Student: The target is a Barstar family protein from Alphaproteobacteria: MLFDPNDLDTDFFLYREGPIVVTCDRAIWENGINWLVNARGFKRHHWALNSEEAFYDEVSETLSWKEQFGYERWSGNLDALNDGASACQFTDGQRILISIDNADRLKNWFGQRTADIWDIFKDASRMQLIFGVGLLLMVYSKSNDEVEEWSKMDRVFELRANGFLGGQLARNSSKL

The starting minibinder is: SELDEILDKIISLISEKRAKKAAKKLFKEFKRGTPDKELVTLVKFLVRYLIKKTGNEELKEALREFRRIFLN

Here is the predicted structure of the unmutated complex.
């Protein structure tokens, strides 16, 4: 296993309580990314979600879609995403962060199936850990209601400024 | 034992290096006795991955047999 259960100040908490980490607090989202990349050595793959087509391109690049499947690009099919996320070989590190901006836009493209994307990456993160790779998603949505609904799902953890980890990240931000 | 034989067969049929390494590690713990729920979950994930990825029909059949007998 990748993590040490006796190290409470590491990314271990996020693998256990996530791996889908969600917030509607942009400063906490940015500070969490910075901590994971700069203090924990995560290699960042960023999904800006500027459009549906950009999202498909971002996913395809992160998951090395052409290398896995022999065709250029993920088309939005969730069964294919499930296969691609689980089987992806990340060659750029053993600690992988997918940072997702504008996740409130996903409902426009997937509707109620947006939650299935989180379920897919929960399974993918479990499979990646079996291969020795830590995979976390750090998700920002401007919709507090949406973040609250997602956090009711199993293994979706909401970062809040007044929580234990969120408090640590907020204090580190004031030092910057 | 029957468990040891089928797990050793499965390992021998895996061609993907990272999956063979994971199988050796997980199956060693699985054979030690009554596996806990987390270990069973990890083994189920690996079996599902291998069934989907492999083109080796003998491996698929061995994995399905293992799942049927020992994971239900």
């Amino acid at each position: 296993m990748l993590f040490d259960p006796n190290d409470l100040d590491t990314d271990f908490f996020l693998y256990r309580e996530g791996p889908i980490v969600v917030t509607c607090d942009r400063a906490i989202w940015e500070n969490g990314i910075n901590w994971l990349v700069n203090a924990r050595g995560f290699k960042r793959h960023h999904w800006a979600l500027n459009s549906e087509e950009a999202f498909y391109d971002e996913v395809s690049e992160t998951l090395s879609w052409k290398e896995q499947f022999g065709y250029e690009r993920w088309s939005g099919n969730l069964d294919a995403l499930n296969d691609g996320a689980s089987a992806c070989q990340f060659t750029d590190g053993q600690r992988i962060l997918i940072s997702i901006d504008n996740a409130d836009r996903l409902k426009n493209w997937f509707g109620q199936r947006t939650a299935d994307i989180w379920d897919i990456f929960k399974d993918a993160s479990r499979m990646q850990l079996i291969f020795g790779v830590g995979l976390l998603l750090m998700v920002y949505s401007k919709s507090n209601d949406e973040v609250e609904e997602w956090s009711k799902m199993d293994r979706v953890f909401e970062l809040r400024a007044n929580g234990f980890l969120g408090g640590q990240l907020a204090r580190n931000s004031s030092k910057l | 034992s029957e468990l040891d034989e089928i797990l050793d067969k499965i390992i021998s049929l895996i061609s993907e290096k990272r999956a063979k390494k994971a199988a050796k590690k997980l199956f060693k713990e699985f054979k030690r006795g009554t596996p806990d729920k987390e270990l069973v979950t990890l083994v189920k994930f690996l079996v599902r991955y291998l069934i989907k990825k492999t083109g080796n029909e003998e491996l698929k059949e061995a994995l399905r047999e293992f799942r049927r007998i020992f994971l239900n």

Tutor: Every structure and outcome here is a computer prediction, with no laboratory measurement behind it.

Student: The first round puts threonine in place of Arg48, on the binder's third helix. What happens?

Tutor: Arg48 forms a salt bridge with target Asp123. The mutation is predicted to diminish binding sharply, leaving no reliable bound arrangement. Threonine is short and uncharged, so it probably cannot replace that pairing.

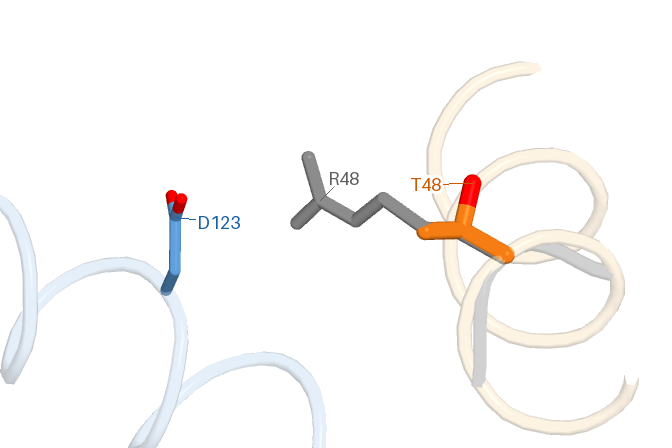
Threonine in place of Arg48, overlaid on the earlier pose near Asp123, with the old side chain gray, the new orange and target residues blue. The close-ups each come from a single predicted structure, whose polar contacts are dashed; the text counts only contacts that most of the models share.

Student: What about lysine in place of Ala19 and phenylalanine in place of Tyr49?

Tutor: Ala19, on the second helix, grazes target Phe131, while Tyr49 rests against target Ala87, Met127 and Phe131. The pair is computed to be very unfavorable. No convincing complex forms, and either the added charge or the missing hydroxyl could be responsible.

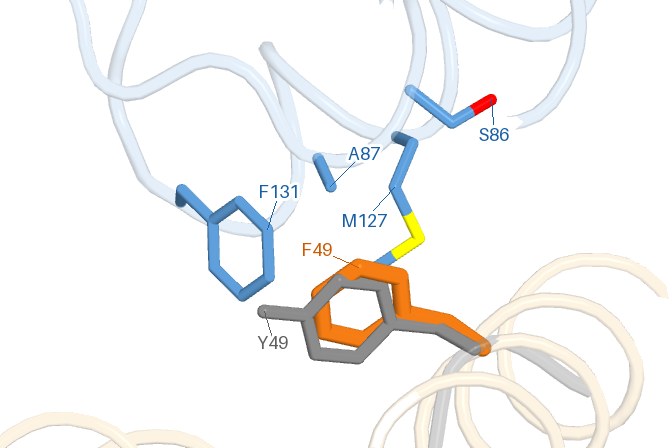
Phenylalanine in place of Tyr49, overlaid near target Ala87, Met127 and Phe131.

Student: And histidine in place of Arg18, phenylalanine in place of Tyr49 and methionine in place of Lys52?

Tutor: Arg18 hydrogen-bonds to the backbone of target Ala87 and Cys88 and lies against Gln89 and Phe131. Tyr49 sits as before, and Lys52 pairs with target Asp83. This set is expected to hurt badly. Placement becomes uncertain, perhaps because several polar interactions go at once.

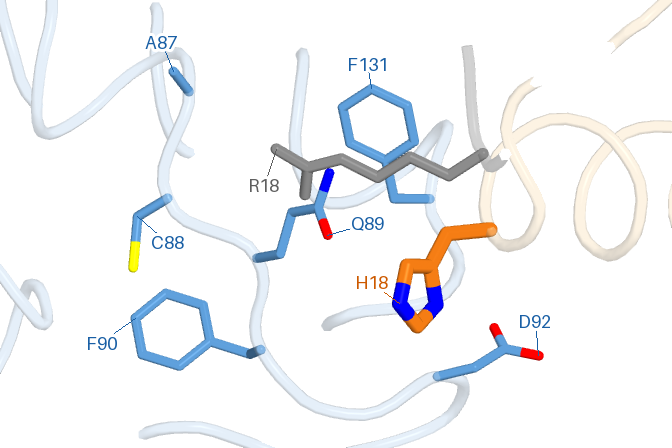
Histidine in place of Arg18, near target Ala87, Cys88 and Gln89.

Student: Phenylalanine in place of Glu29, with arginine in place of Phe45?

Tutor: Glu29 has no steady contact, and Phe45 leans on target Asp123 and Arg126. Together the mutations are predicted to boost binding, and this design becomes the template, the base for further rounds. Arg45 keeps those neighbors, adds a salt bridge to Asp123 and reaches target Met127 and Ile130. Phe29 brushes target Pro5, and binder Leu26 gains target Phe3. Arginine plausibly suits this mixed acidic and greasy patch, though neither mutation is tested alone.

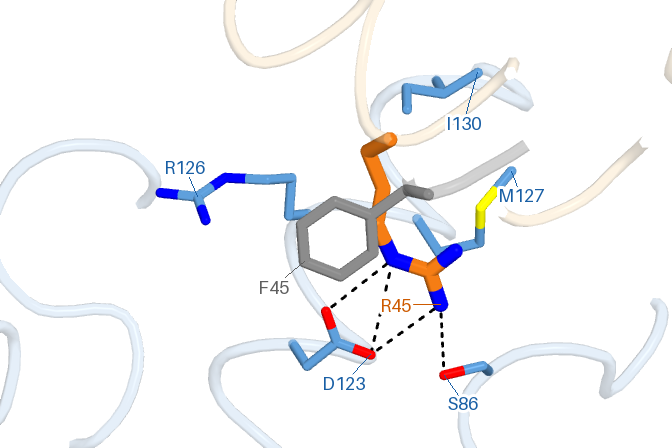
Arginine in place of Phe45, near target Asp123, Arg126, Met127 and Ile130.

Student: Glutamate in place of Lys25, with alanine in place of Thr41?

Tutor: Lys25 touches target Met1 and Phe3, and Thr41 touches target Arg126. The result is computed to be strongly unfavorable, with no dependable pose. Charge reversal or lost packing might explain it.

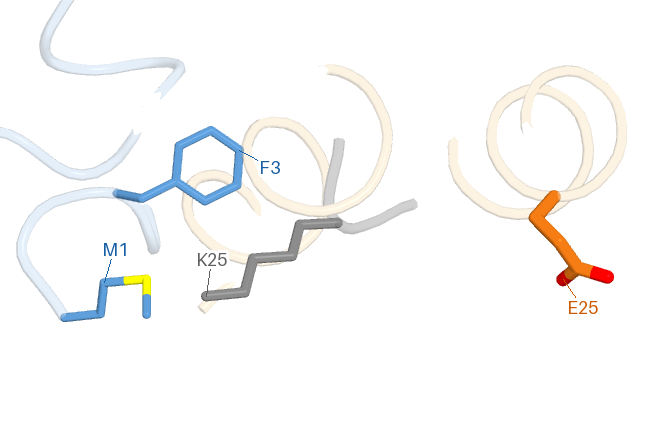
Glutamate in place of Lys25, overlaid near target Met1 and Phe3.

Student: Suppose we put tyrosine in place of both Leu42 and Arg45, and glycine in place of Leu46.

Tutor: All three third-helix residues contact target Ile130, with Leu42 also on Arg126 and Arg45 bridging to Asp123. Predicted binding diminishes steeply, and the docking is unresolved. The rings may crowd the site, the salt bridge cannot persist, and glycine tends to loosen helices.

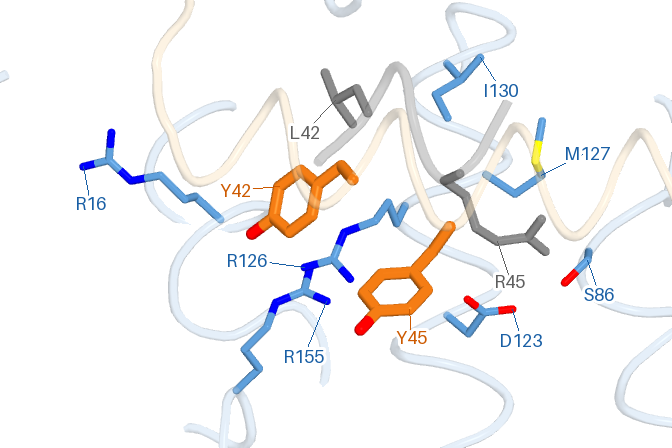
Tyrosines in place of Leu42 and Arg45, overlaid near target Asp123, Arg126 and Ile130.

Student: How does glutamate in place of Arg18 fare?

Tutor: Arg18 still bonds to the target backbone at Ala87 and Cys88. This single mutation is expected to hurt greatly, and no trustworthy complex emerges. Backbone carbonyls need hydrogen-bond donors, which glutamate lacks, so that is a likely cause.

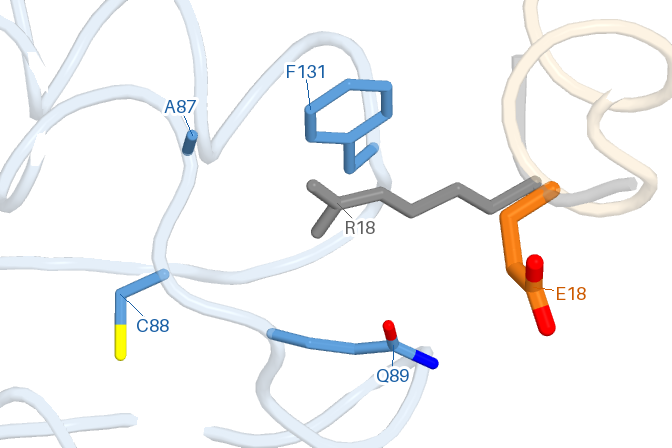
Glutamate in place of Arg18, overlaid near target Ala87 and Cys88.

Student: Leucine in place of Arg18, aspartate in place of Thr41 and tyrosine in place of Arg48?

Tutor: The old residues meet the target's Ala87 and Cys88 backbone, Arg126 and Asp123, respectively. The trio is computed to be highly unfavorable, without a settled pose. Both arginines already look sensitive, so little can be concluded about aspartate.

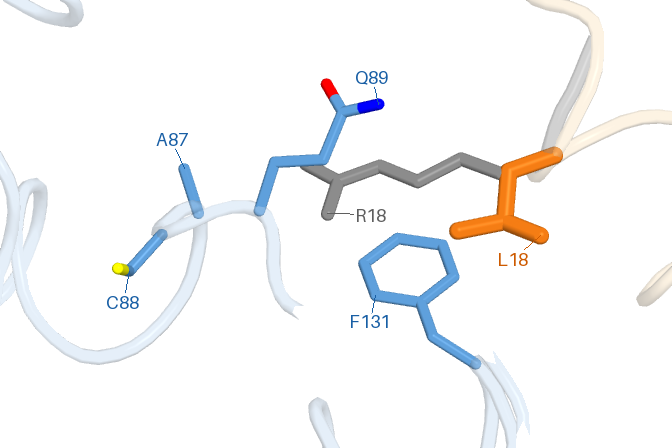
Leucine in place of Arg18, overlaid near target Ala87, Cys88 and Phe131.

Student: Leucine in place of Arg18 again, with lysine in place of Leu26 and arginine in place of Glu38?

Tutor: Besides Arg18's backbone bonds, this involves Leu26 against target Phe3 and Ile130, and Glu38 against target Arg16. These mutations are predicted to diminish binding severely. The binder finds no clear seat, possibly because one positive charge enters a greasy patch and another faces an arginine.

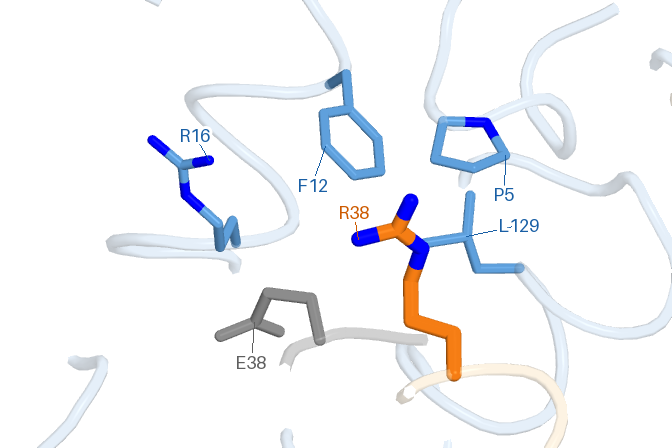
Arginine in place of Glu38, overlaid near target Phe12 and Arg16.

Student: Lysine in place of Arg45, with glutamate in place of Lys53?

Tutor: Arg45 spans target Asp123, Arg126, Met127 and Ile130, while Lys53 skims target Ala87. The pair is expected to hurt, though less drastically. Lys45 retains the salt bridge and Arg126 but loses Met127 and Ile130, and Glu53 still skims Ala87. Binder Glu38 now pairs with target Arg126, which binder Thr41 leaves. Arginine's broader packing may matter beyond its charge, although Glu53 could contribute.

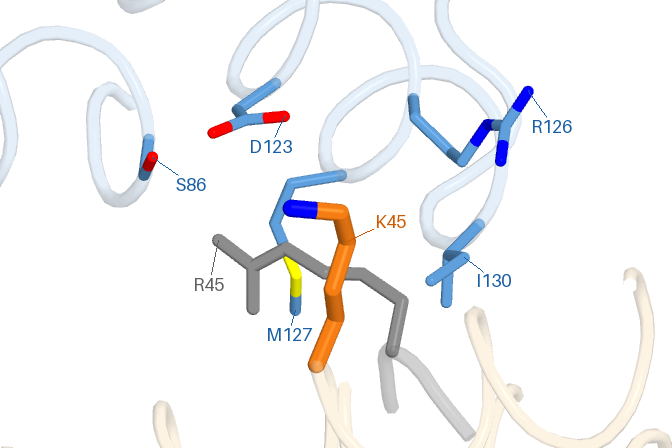
Lysine in place of Arg45, near target Asp123, Arg126 and Met127.

Student: What does phenylalanine in place of Leu46 do?

Tutor: Leu46 nestles against target Ile130. The swap is computed to be very unfavorable, leaving the pose in doubt. Both side chains are hydrophobic, so shape probably matters here.

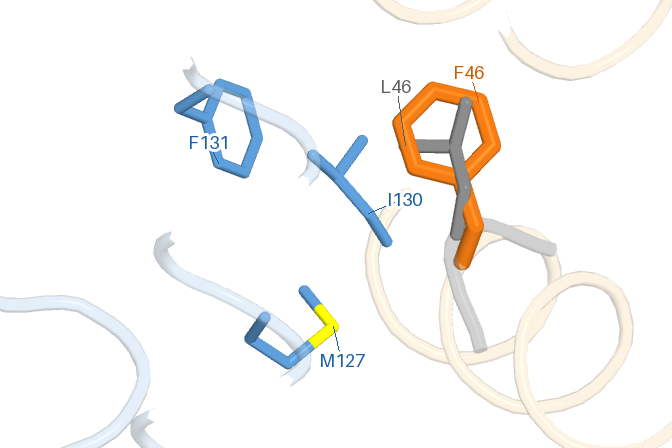
Phenylalanine in place of Leu46, near target Met127, Ile130 and Phe131.

Student: Lysine in place of Arg18, with glutamate in place of Phe29?

Tutor: Arg18 holds the target's Ala87 and Cys88 backbone, and Phe29 only brushes target Pro5. A large drop in binding is predicted, with no credible docking. Lysine may not reproduce arginine's hydrogen bonds, but reverting position 29 could also cost something.

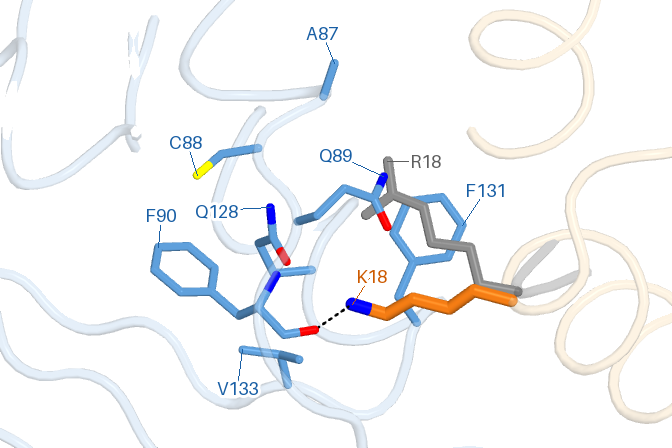
Lysine in place of Arg18, near target Ala87, Cys88 and Gln89.

Student: Histidine in place of Glu38?

Tutor: Glu38 lies against target Arg16. The mutation is expected to help, and it joins the template. His38 touches the same residue, so its contacts don't explain the gain.

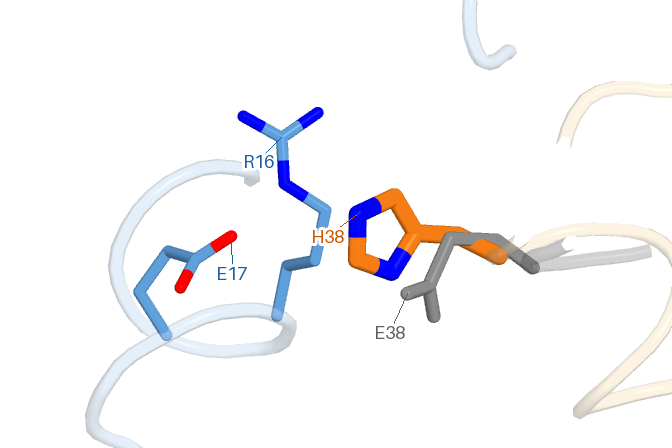
Histidine in place of Glu38, near target Arg16 and Glu17.

Student: Tyrosine in place of Phe29, phenylalanine in place of Leu39 and valine in place of Leu46?

Tutor: Phe29 now covers target Phe3, Asp4 and Pro5, Leu39 has no lasting contact, and Leu46 meets target Ile130. The combination is computed to be strongly unfavorable, with no well-defined complex. Valine's shorter reach is one suspect, given that position 46 seems sensitive to shape.

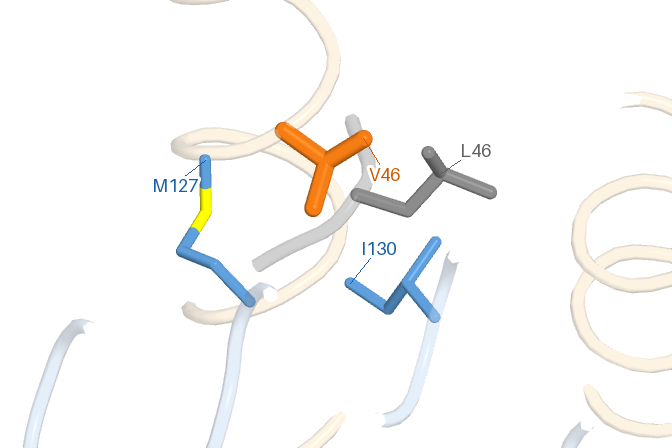
Valine in place of Leu46, near target Met127 and Ile130.

Student: Methionine in place of Leu26, with phenylalanine in place of Leu42?

Tutor: Both leucines press on target Phe3 and Ile130, and Leu42 also reaches Arg126 and Leu129. The pair is expected to hurt considerably, leaving placement unclear. This snug patch may reject even hydrophobic substitutes.

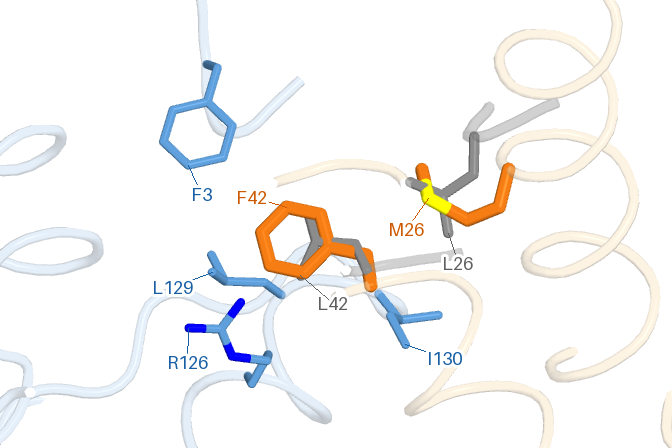
Methionine in place of Leu26 and phenylalanine in place of Leu42, near target Phe3, Leu129 and Ile130.

Student: Arginine in place of Lys25, phenylalanine in place of Leu39 and isoleucine in place of Thr41?

Tutor: Lys25 now pairs with target Asp92, Leu39 lacks a steady partner, and Thr41 touches target Arg126. The set is predicted to boost binding, and all three enter the template. Arg25 keeps the salt bridge, Ile41 stays on Arg126, and Phe39 reaches target Phe3 and Pro5. Added hydrophobic packing may help, though credit cannot be divided.

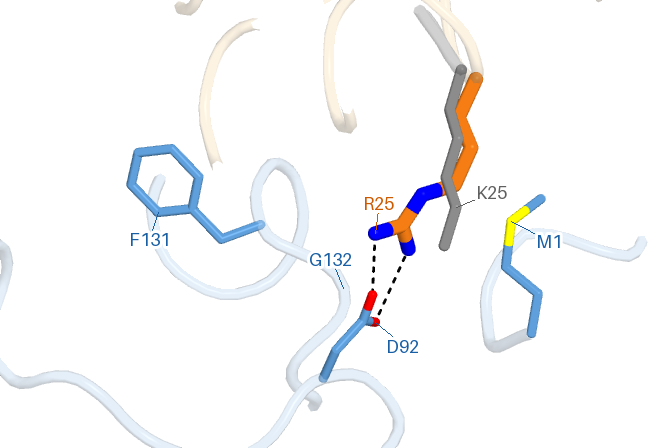
Arginine in place of Lys25, near target Met1 and Asp92.

Student: Valine in place of Ala22, with glutamine in place of Leu42?

Tutor: Ala22 abuts target Ile130, and Leu42 sits among target Phe3, Arg126, Leu129 and Ile130. These are computed to be very unfavorable, giving no firm pose. Valine may crowd the site, or glutamine may be too polar.

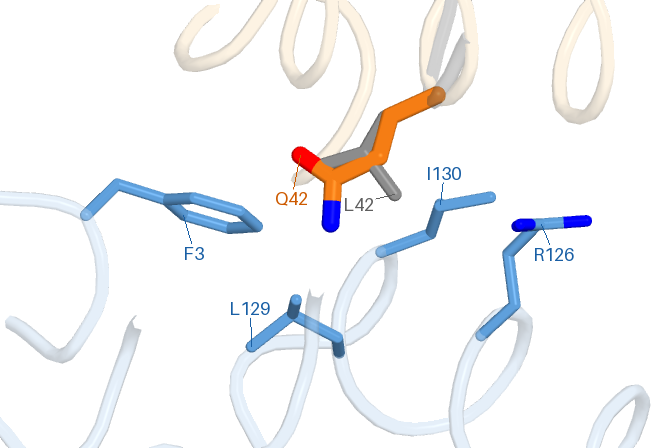
Glutamine in place of Leu42, overlaid near target Phe3, Leu129 and Ile130.

Student: Which design comes out best overall?

Tutor: The template with Arg25, Phe29, His38, Phe39, Ile41 and Arg45, predicted to bind far better than the start: SELDEILDKIISLISEKRAKKAAKRLFKFFKRGTPDKHFVILVKRLVRYLIKKTGNEELKEALREFRRIFLN

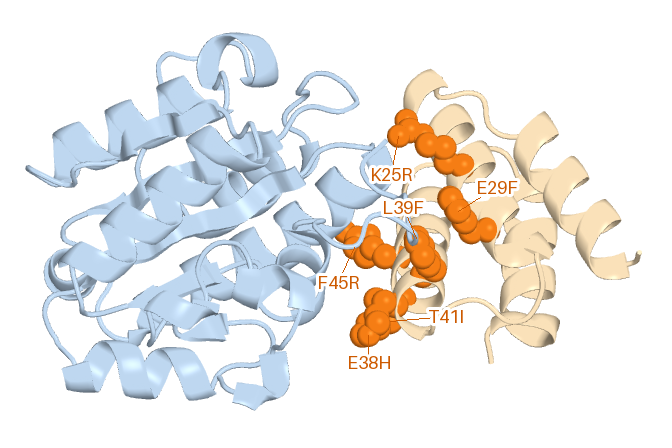
The final complex, with the target pale blue, the binder pale orange and changed side chains as orange spheres.

Student: So what does this target want from a binder?

Tutor: The predictions favor a close hydrophobic fit around target Ile130, supplied by binder Ala22, Leu26, Leu42 and Leu46. Aromatic rings extend it, with Phe29 and Phe39 on target Phe3 and Pro5, and Tyr49 on target Met127 and Phe131.

Around that core, they favor positive side chains: Arg45 and Arg48 for target Asp123, and Lys21 and Arg25 for target Asp92. They also favor Arg18 beside target Gln89 and Phe131, His38 beside target Arg16, and Ile41 against target Arg126.

They argue against replacing Arg18 or Arg48, or enlarging Leu46. Other changes to the core's size or polarity also look risky, though that evidence comes from combined mutations.